# Side-chain chemistry at an antibody interface with a Pseudomonas propanediol utilization protein

This site on the Pseudomonas propanediol utilization protein posed a mixed chemical problem. Its strands placed charged side chains among hydrophobic and aromatic ones, while its loops presented prolines, a tyrosine and backbone polar groups. Covering such a surface means burying nonpolar atoms while replacing the hydrogen bonds that polar groups lose when water leaves.

Target sequence: MSNTILVEVTGNHRSGTAAKSGKPYCMFEAYVHLPNVPYPQKASFYAEMPNQVPSVGTYECDIIADVRDGRLSFDVDPRQGRRVNSAPAAKVS

Starting antibody Fv: VH: QVQLQESGPGLVKPSQTLSLTCSFSGFSINAYYYNYGWIRQPSGKGLEWLAYINYKGETNYNPSLKSRLTISKDTSKNQVSLKITSVTAADTAVYFCARAILRRIDYWGQGTLVTVSS VL: DIQMTQSTSSLSASVGDRVTITCRASQRIKDAVAWYQQKPGKAVKLLIYYASVLESGVPSRFSGSGSGTDYTLTISSLQQEDFATYFCQQIYTKVATFGQGTKLEIK

The predicted pose of the binder on its target:
């Protein structure tokens, strides 16, 4: 029973430059599988640059719990996730 | 390279139990977050899912067939098995084993034909 | 259960053609659709998931689109090896349901 969820990065993203600050931004798409929610939910996540967007795949992400302005909140950062299906498994003998 | 290989009897008589085994190579069924299942296709017809078992051993069955189905896994042999009791001619089909991540099937076996006939 | 309908059961085309295969869900499924290629005697292959995400190793001539209840698979320039049956699947719920299939035949 880990405090983790699965996040599926799709490869879709958009990037640009913030009009007022001139700083780059990138938003990338992923599907999140929340606890006790049987359906995937599409979400958008921030990266500073396009090269920080995780490659297409399924990631195990830690749930970060936080209190902000007296409210409990939960976040994940797919950039810090562990890839689930990256390489073929070794043979079982 | 991930491979799935079905093994089954080919021919089964009505009222008997159909047993199928899927052997996995290039991948351990102990790996987290994968589901393993069975799908069948009668000749000239569509695909019908039967059952899956997740990496924790939790099972799900097609409700219309649930009373006749048992799915199990043997992690030491890297195998997943399906039993269908009290078979009839309606159970004649090509049977596929499958691996899924979440709900999409990323690897299928080649299928094995099972014919239910006297 | 969510029903998936492929209204076209077979389609004839020639090498080089652009081909579009459609699939309709009985309710909105928020892009949670996968597409599969089936050839006789061969393992079924996953092509696309979440409506438009191309599976690793699948040729770029395959693409997917759609939203809500209506989804399409497109082959931009049909090759000899693409003659097969194509199924959609909703991946929105735990109960797997498939379209009836569309057989793509050589003209």
């Amino acid at each position: 029973m880990s405090n983790t969820i699965l996040v599926e990065v799709t490869g879709n993203h958009r990037s640009g430059t913030a009009a007022k600050s001139g700083k780059p931004y990138c938003m990338f798409e992923a599907y999140v599988h929340l606890p006790n929610v049987p359906y995937p939910q599409k979400a958008s996540f921030y990266a500073e640059m396009p090269n920080q967007v995780p490659s297409v795949g399924t990631y195990e992400c830690d749930i970060i719990a936080d209190v902000r302005d007296g409210r409990l909140s939960f976040d994940v950062d797919p950039r810090q996730g562990r890839r689930v299906n990256s390489a073929p498994a070794a043979k079982v003998s | 390279q991930v491979q799935l290989q079905e093994s089954g009897p080919g021919l089964v008589k009505p009222s008997q139990t159909l047993s199928l085994t899927c052997s996995f190579s290039g991948f351990s069924i102990n790996a987290y977050y994968y589901n393993y299942g069975w799908i069948r296709q009668p000749s000239g017809k569509g695909l019908e899912w039967l059952a899956y078992i997740n990496y924790k051993g939790e099972t799900n069955y097609n409700p219309s067939l649930k009373s006749r189905l048992t799915i199990s896994k043997d992690t030491s042999k890297n195998q997943v098995s399906l039993k269908i009791t009290s078979v009839t001619a309606a159970d004649t089909a090509v049977y596929f084993c499958a691996r899924a991540i979440l709900r999409r099937i990323d690897y299928w076996g080649q299928g094995t034909l099972v014919t239910v006939s006297s | 259960d969510i029903q998936m309908t492929q209204s076209t059961s077979s389609l004839s085309a020639s090498v080089g053609d652009r081909v579009t295969i459609t699939c309709r869900a009985s309710q909105r499924i928020k892009d949670a659709v996968a597409w599969y290629q089936q050839k006789p005697g061969k393992a079924v292959k996953l092509l696309i998931y979440y409506a438009s995400v191309l599976e690793s190793g699948v040729p770029s001539r395959f693409s997917g689109s759609g939203s809500g209840t209506d989804y399409t698979l497109t082959i931009s320039s049909l090759q000899q090896e693409d003659f097969a049956t194509y199924f959609c699947q909703q991946i929105y719920t735990k109960v797997a349901t498939f379209g009836q299939g569309t057989k793509l035949e050589i003209k």

All structures and binding effects described here were computed, not measured. Numbering is sequential along each chain. Each variant was compared with its parent, the best design up to that point.

At the start, the heavy chain lay against target L6, E8, H33, T58, E60 and V84 and reached the backbone of P38. The light chain shared target E8 and H33 and also met T10, Y31, Y39, P40 and K42.

## Heavy-chain Y32->K

The CDR-H1 substitution Y32->K was expected to help, and it was carried forward. Tyrosine had only grazed target V84, whereas lysine grazed both V84 and E60. A flexible, positive side chain near that strand glutamate probably offered better charge complementarity, although the direct contact was slight.

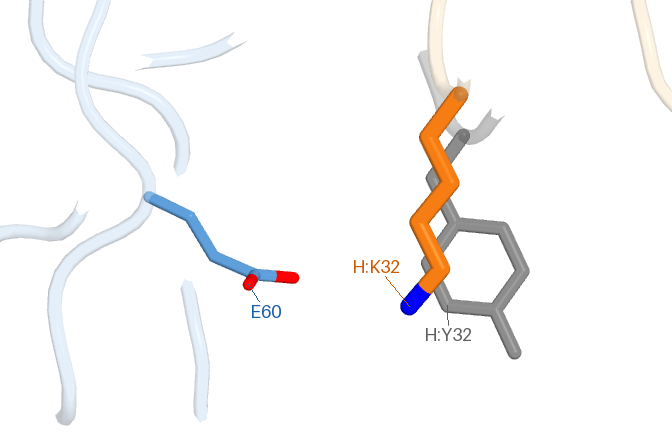
Heavy-chain Y32->K is shown with target E60, with the old side chain in gray, the new one in orange and the target residue in blue. Throughout, dashed lines are the polar contacts of just the one model drawn; the discussion ignores those that don't recur across predictions.

## Heavy-chain R104->S

In CDR-H3, R104->S was expected to hurt, so the parent stayed. Arginine had formed a salt bridge with target E8, and the serine variant could not be placed reliably on the target. Serine is short and neutral, making loss of the charge pair a plausible cause.

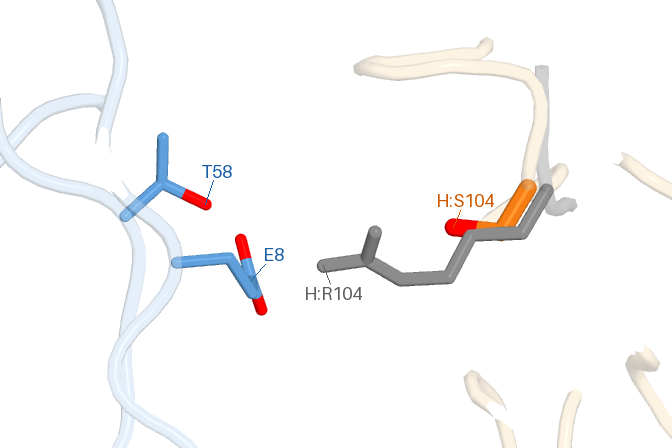
Heavy-chain R104->S is shown with target E8 and T58.

## Heavy-chain Y34->M

Predicted binding hardly moved with Y34->M in CDR-H1, and it was not kept. Tyrosine had rested against target N85, while methionine met S86. Elsewhere, heavy-chain V2 reached target P88, heavy-chain R99 hydrogen-bonded to the target S86 backbone, and light-chain T93 replaced light-chain K30 against target Y39. These rearrangements apparently brought no net benefit.

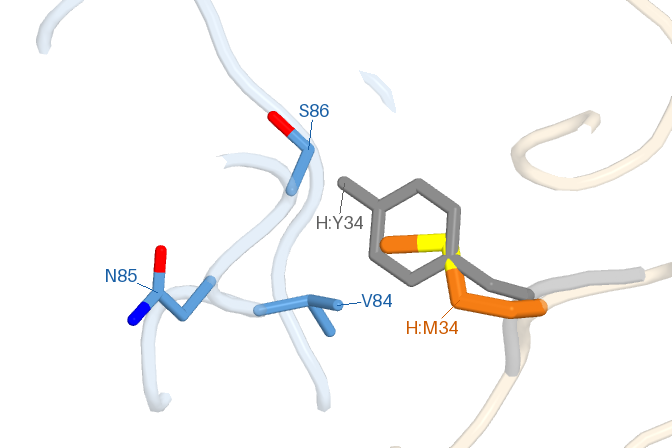
Heavy-chain Y34->M is shown with target V84, N85 and S86.

## Heavy-chain Y34->F

Y34->F was expected to make little difference, and tyrosine remained. Phenylalanine preserved the contact with target N85 and added V84. Together with the methionine result, this suggested that neither the hydroxyl nor the ring was essential beside this target loop.

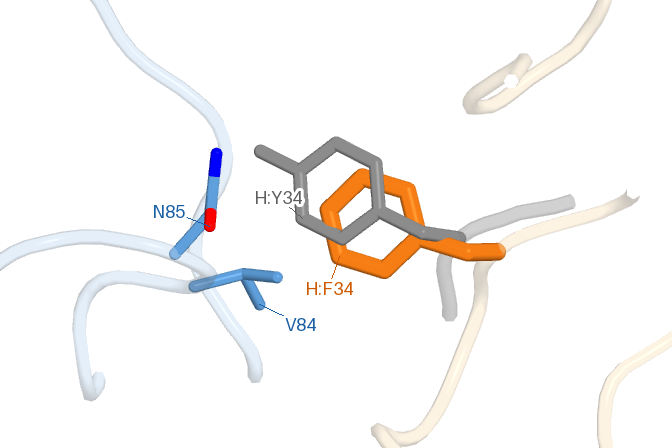
Heavy-chain Y34->F is shown with target V84 and N85.

## Heavy-chain R104->M

The R104->M substitution was expected to hurt and was dropped. It removed the arginine that paired with target E8, and no dependable bound arrangement emerged. Methionine retains much of arginine's length but none of its charge. Since serine had also fallen short, the charged tip seemed more important than simply filling the space.

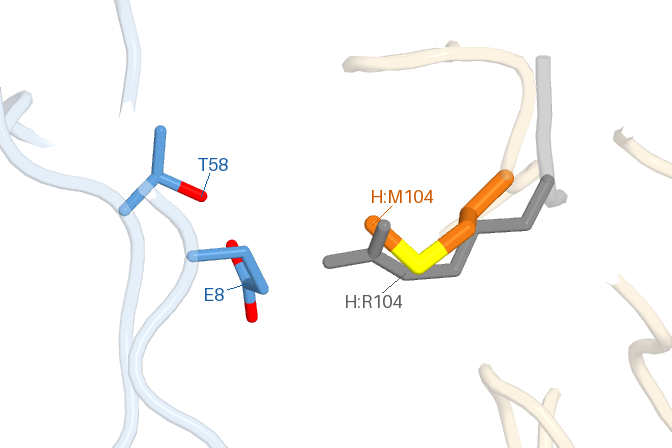
Heavy-chain R104->M is shown with target E8 and T58.

## Heavy-chain A31->I

A31->I in CDR-H1 was expected neither to help nor to hurt, leaving the parent unchanged. Alanine had made no consistent target contact. Isoleucine reached target N85, and the antibody shifted on the site. A hydrophobic group may have had little to gain against a polar loop residue.

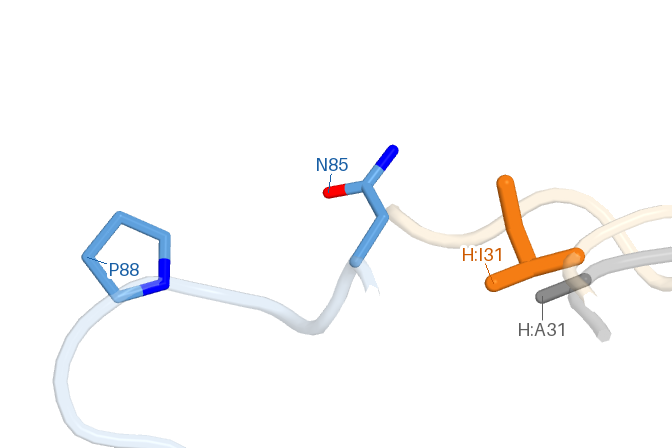
Heavy-chain A31->I is shown with target N85 and P88.

## Light-chain A32->G

In CDR-L1, A32->G was expected to help greatly, and this variant became the parent. Alanine had lacked a steady contact, but the glycine backbone hydrogen-bonded to target Y39. The antibody shifted, with light-chain D31 gaining a hydrogen bond to target Y39 and contact with target Y31, and light-chain Y50 settling against Y39 too.

In exchange, heavy-chain I101 left target T58, heavy-chain L102 left target L6, and light-chain Y50 lost its hydrogen bond to target H33. Removing a methyl group, or allowing more backbone freedom, probably let CDR-L1 fit around the target tyrosine well enough to outweigh those losses.

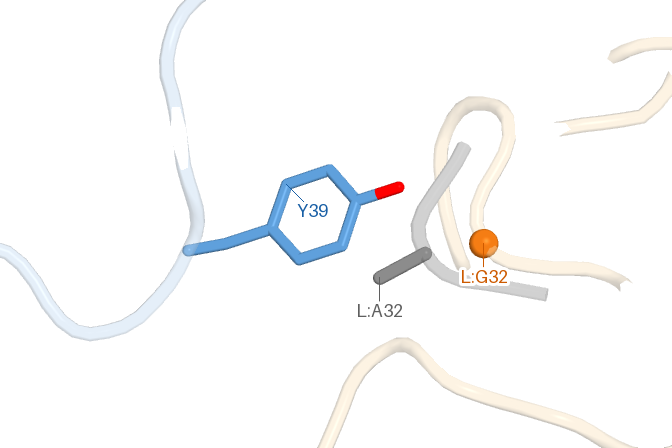
Light-chain A32->G is shown with target Y39.

## Light-chain G32->W

G32->W was expected to hurt severely, so glycine stayed. The parent's backbone hydrogen bond to target Y39 gave way to a complex with no reliable placement. Crowding by the large indole was the likely explanation, consistent with glycine having also outperformed alanine.

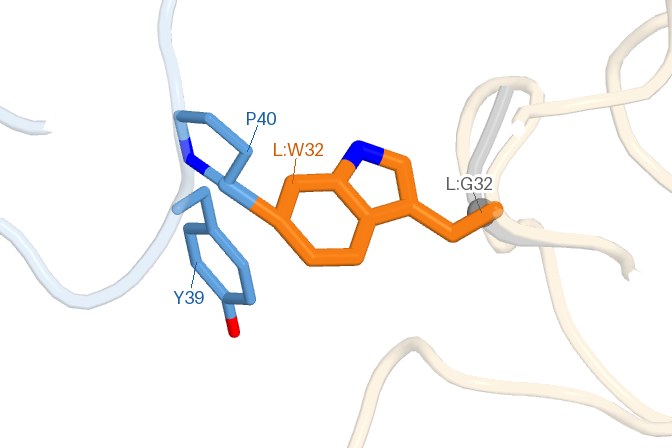
Light-chain G32->W is shown with target Y39 and P40.

## Heavy-chain R103->Y

The CDR-H3 substitution R103->Y was expected to hurt badly and was discarded. Arginine had donated a hydrogen bond to the backbone of target P38, which tyrosine merely brushed. Light-chain D31 and G32 also lost hydrogen bonds to target Y39, and light-chain K30 lost contact with it.

Other interactions returned without compensating: heavy-chain L102 with target L6, light-chain D31 with target K42, and light-chain Y50 with target H33. The arginine may have held the target loop where the light chain could engage it.

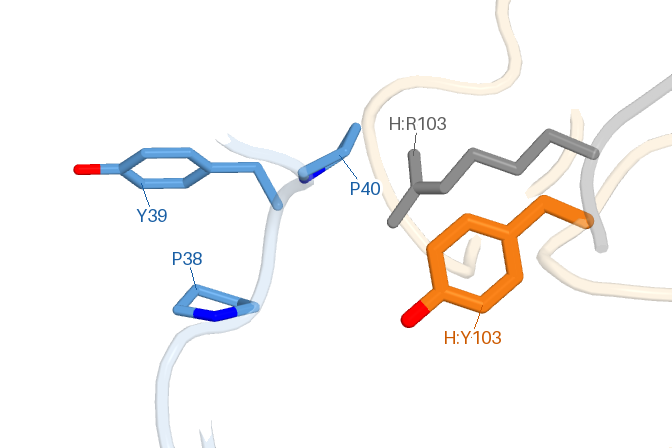
Heavy-chain R103->Y is shown with target P38, Y39 and P40.

## Heavy-chain R103->N

A large loss of predicted binding followed R103->N, and arginine was retained. Asparagine made no persistent target contact, the antibody shifted, and the same light-chain interactions with target Y39 disappeared. Heavy-chain I101 and R104 regained target T58, and heavy-chain L102 regained target L6.

Both asparagine and tyrosine can donate hydrogen bonds, yet neither reproduced the bond to target P38. Arginine's reach and geometry therefore seemed to matter.

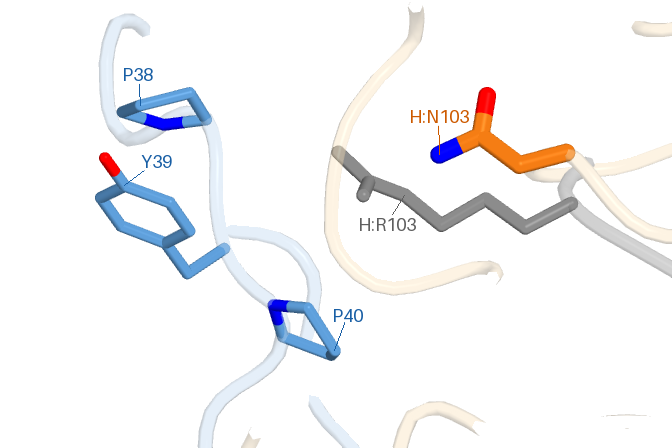
Heavy-chain R103->N is shown with target P38, Y39 and P40.

## Heavy-chain L102->F

L102->F in CDR-H3 was expected to help, and it joined the parent. Leucine had lain against target E8 and H33. Phenylalanine kept both and extended to L6 and T58, strand residues that had lost CDR-H3 contacts with light-chain A32->G. The broad, flat ring probably spanned this patch without pulling the light chain away from target Y39.

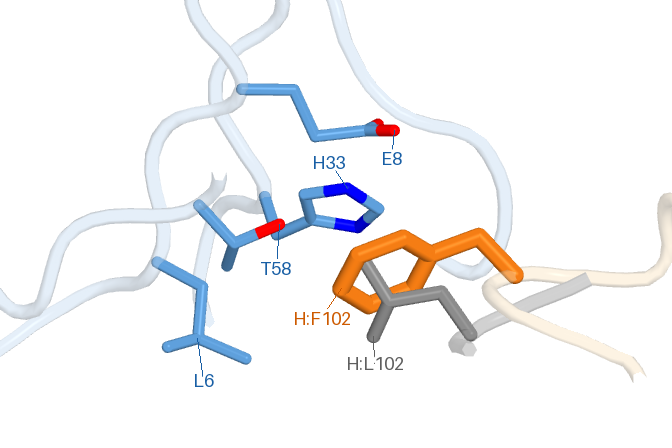
Heavy-chain L102->F is shown with target L6, E8, H33 and T58.

## Light-chain D31->F

In CDR-L1, D31->F was expected to hurt greatly and was not adopted. Aspartate had hydrogen-bonded to target Y31 and Y39, with its backbone also bonding to Y39. Phenylalanine leaned against target Y31 and K42 but made none of those bonds. Light-chain G32 and Y50 lost their interactions with Y39 as well.

Tyrosine hydroxyls are good partners for a carboxylate, and an extra aromatic ring apparently could not replace that polar network.

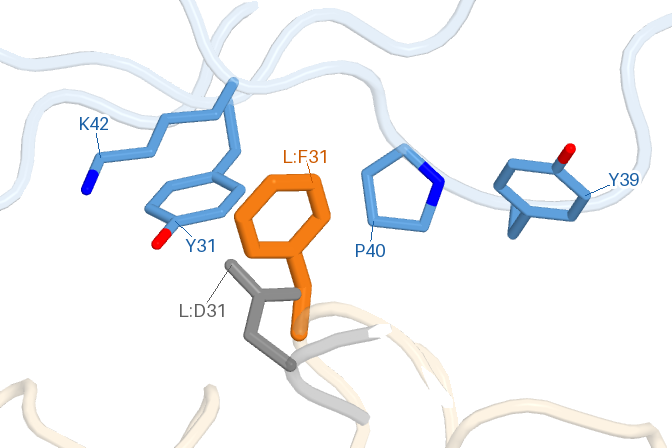
Light-chain D31->F is shown with target Y31, Y39, P40 and K42.

## Heavy-chain F102->P

With F102->P, predicted binding fell sharply, so phenylalanine remained. Proline still touched target L6 and H33 but no longer covered E8 or T58. As the antibody shifted, heavy-chain K32 lost a backbone hydrogen bond to target N85, and light-chain K30 and D31 lost packing against target Y39 and Y31, respectively.

Heavy-chain I101 and R104 recovered target T58, and light-chain D31 paired with target K42, without rescuing the variant. Proline's smaller surface and constrained backbone could both have contributed.

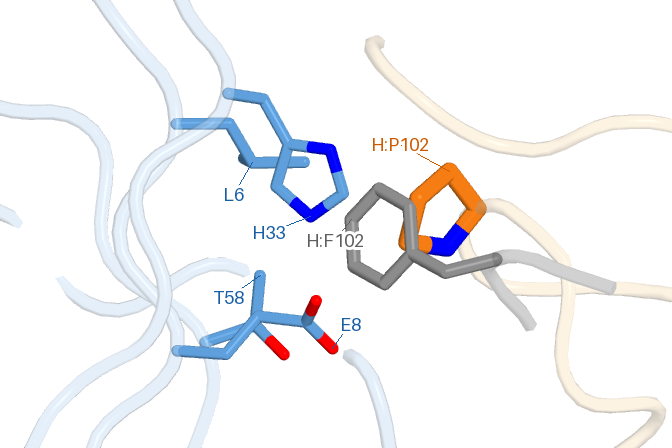
Heavy-chain F102->P is shown with target L6, E8, H33 and T58.

## Light-chain S56->K

No appreciable effect was expected from S56->K in CDR-L2, and serine was kept. Serine had only skimmed target V56, and lysine found no steady partner. The position seemed too peripheral for the added charge to matter.

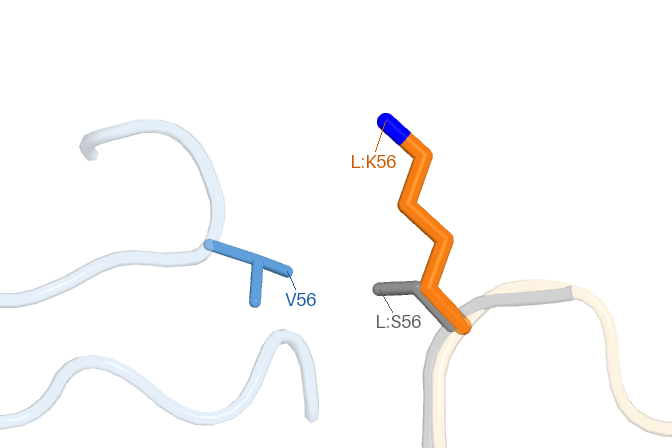
Light-chain S56->K is shown with target V56.

## Light-chain Y50->P

The CDR-L2 substitution Y50->P was expected to hurt severely, and the parent stood. Tyrosine had hydrogen-bonded to target E8 while nestling against E8, Y31, Y39 and P40, linking the strands to the loop. The proline variant yielded no trustworthy binding geometry. It lacked both ring and hydroxyl and may also have distorted the backbone, effects this substitution could not separate.

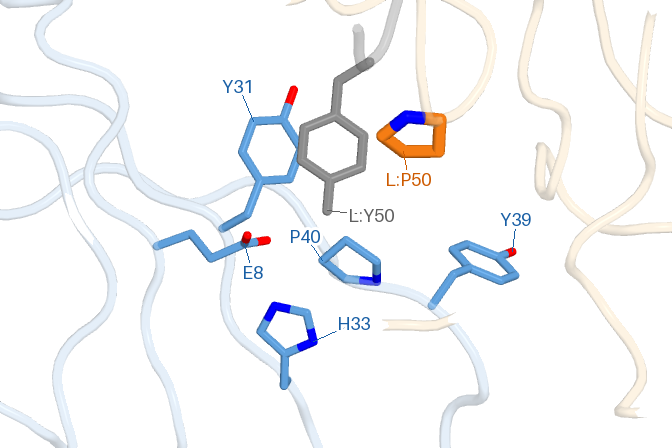
Light-chain Y50->P is shown with target E8, Y31, H33, Y39 and P40.

## Heavy-chain Y33->H

Y33->H in CDR-H1 left expected binding about the same and was not carried forward. Histidine preserved tyrosine's contacts with target L6 and V84 but lost its hydrogen bond to E60. Covering the hydrophobic residues seemed more important than that bond, perhaps because heavy-chain K32 already offered E60 a partner.

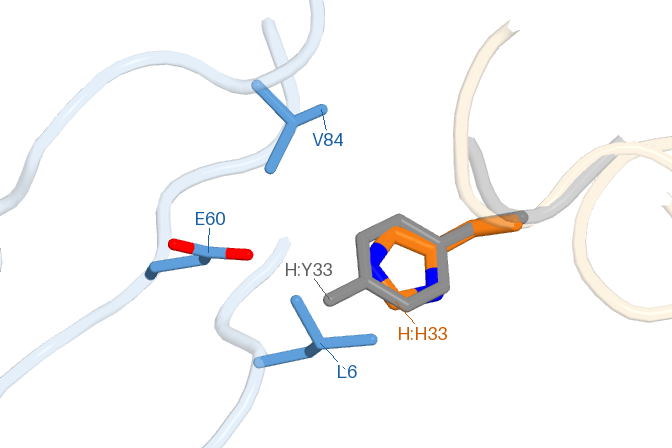
Heavy-chain Y33->H is shown with target L6, E60 and V84.

## The resulting design

The best design combined heavy-chain Y32->K, light-chain A32->G and heavy-chain L102->F. It was predicted to bind far better than the start, and its interface was modelled with confidence. In it, heavy-chain K32 formed a salt bridge with target E60 and a backbone hydrogen bond to target N85.

Final sequence: VH: QVQLQESGPGLVKPSQTLSLTCSFSGFSINAKYYNYGWIRQPSGKGLEWLAYINYKGETNYNPSLKSRLTISKDTSKNQVSLKITSVTAADTAVYFCARAIFRRIDYWGQGTLVTVSS VL: DIQMTQSTSSLSASVGDRVTITCRASQRIKDGVAWYQQKPGKAVKLLIYYASVLESGVPSRFSGSGSGTDYTLTISSLQQEDFATYFCQQIYTKVATFGQGTKLEIK

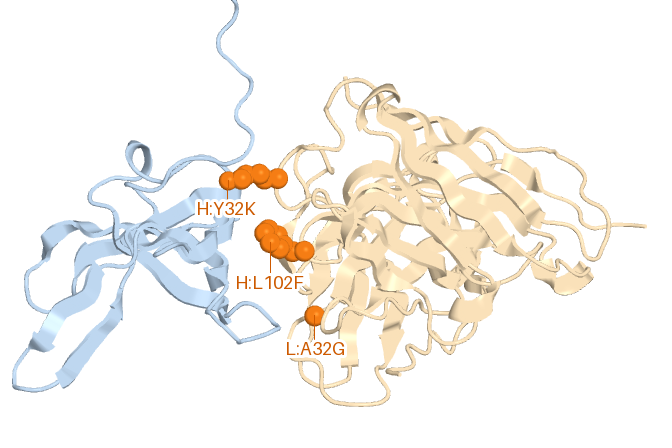
The whole final complex is shown with the target in pale blue, the antibody in pale orange and the side chains that differ from the start as orange spheres.

## What this target wants from a binder

The predictions favored a close, hydrogen-bonded fit around the target's P38 to P40 loop. That meant glycine at light-chain 32, the hydrogen-bond acceptor aspartate at light-chain 31, and arginine at heavy-chain 103 to reach the P38 backbone. Tyrosine at light-chain 50 connected that loop with target E8 and Y31.

Across the strands, they favored a broad aromatic side chain at heavy-chain 102, with positive charges at heavy-chain 104 and 32 facing target E8 and E60, respectively. Either tyrosine or histidine served at heavy-chain 33 over target L6 and V84. Heavy-chain 31 and 34 and light-chain 56 tolerated the substitutions tried but gained nothing from them.

The predictions argued against bulk at light-chain 32, a nonpolar ring at light-chain 31, neutral replacements for heavy-chain R103 or R104, and proline at heavy-chain 102 or light-chain 50. Whenever the hydrogen bonds to target Y39 were lost, contacts gained elsewhere did not restore predicted binding.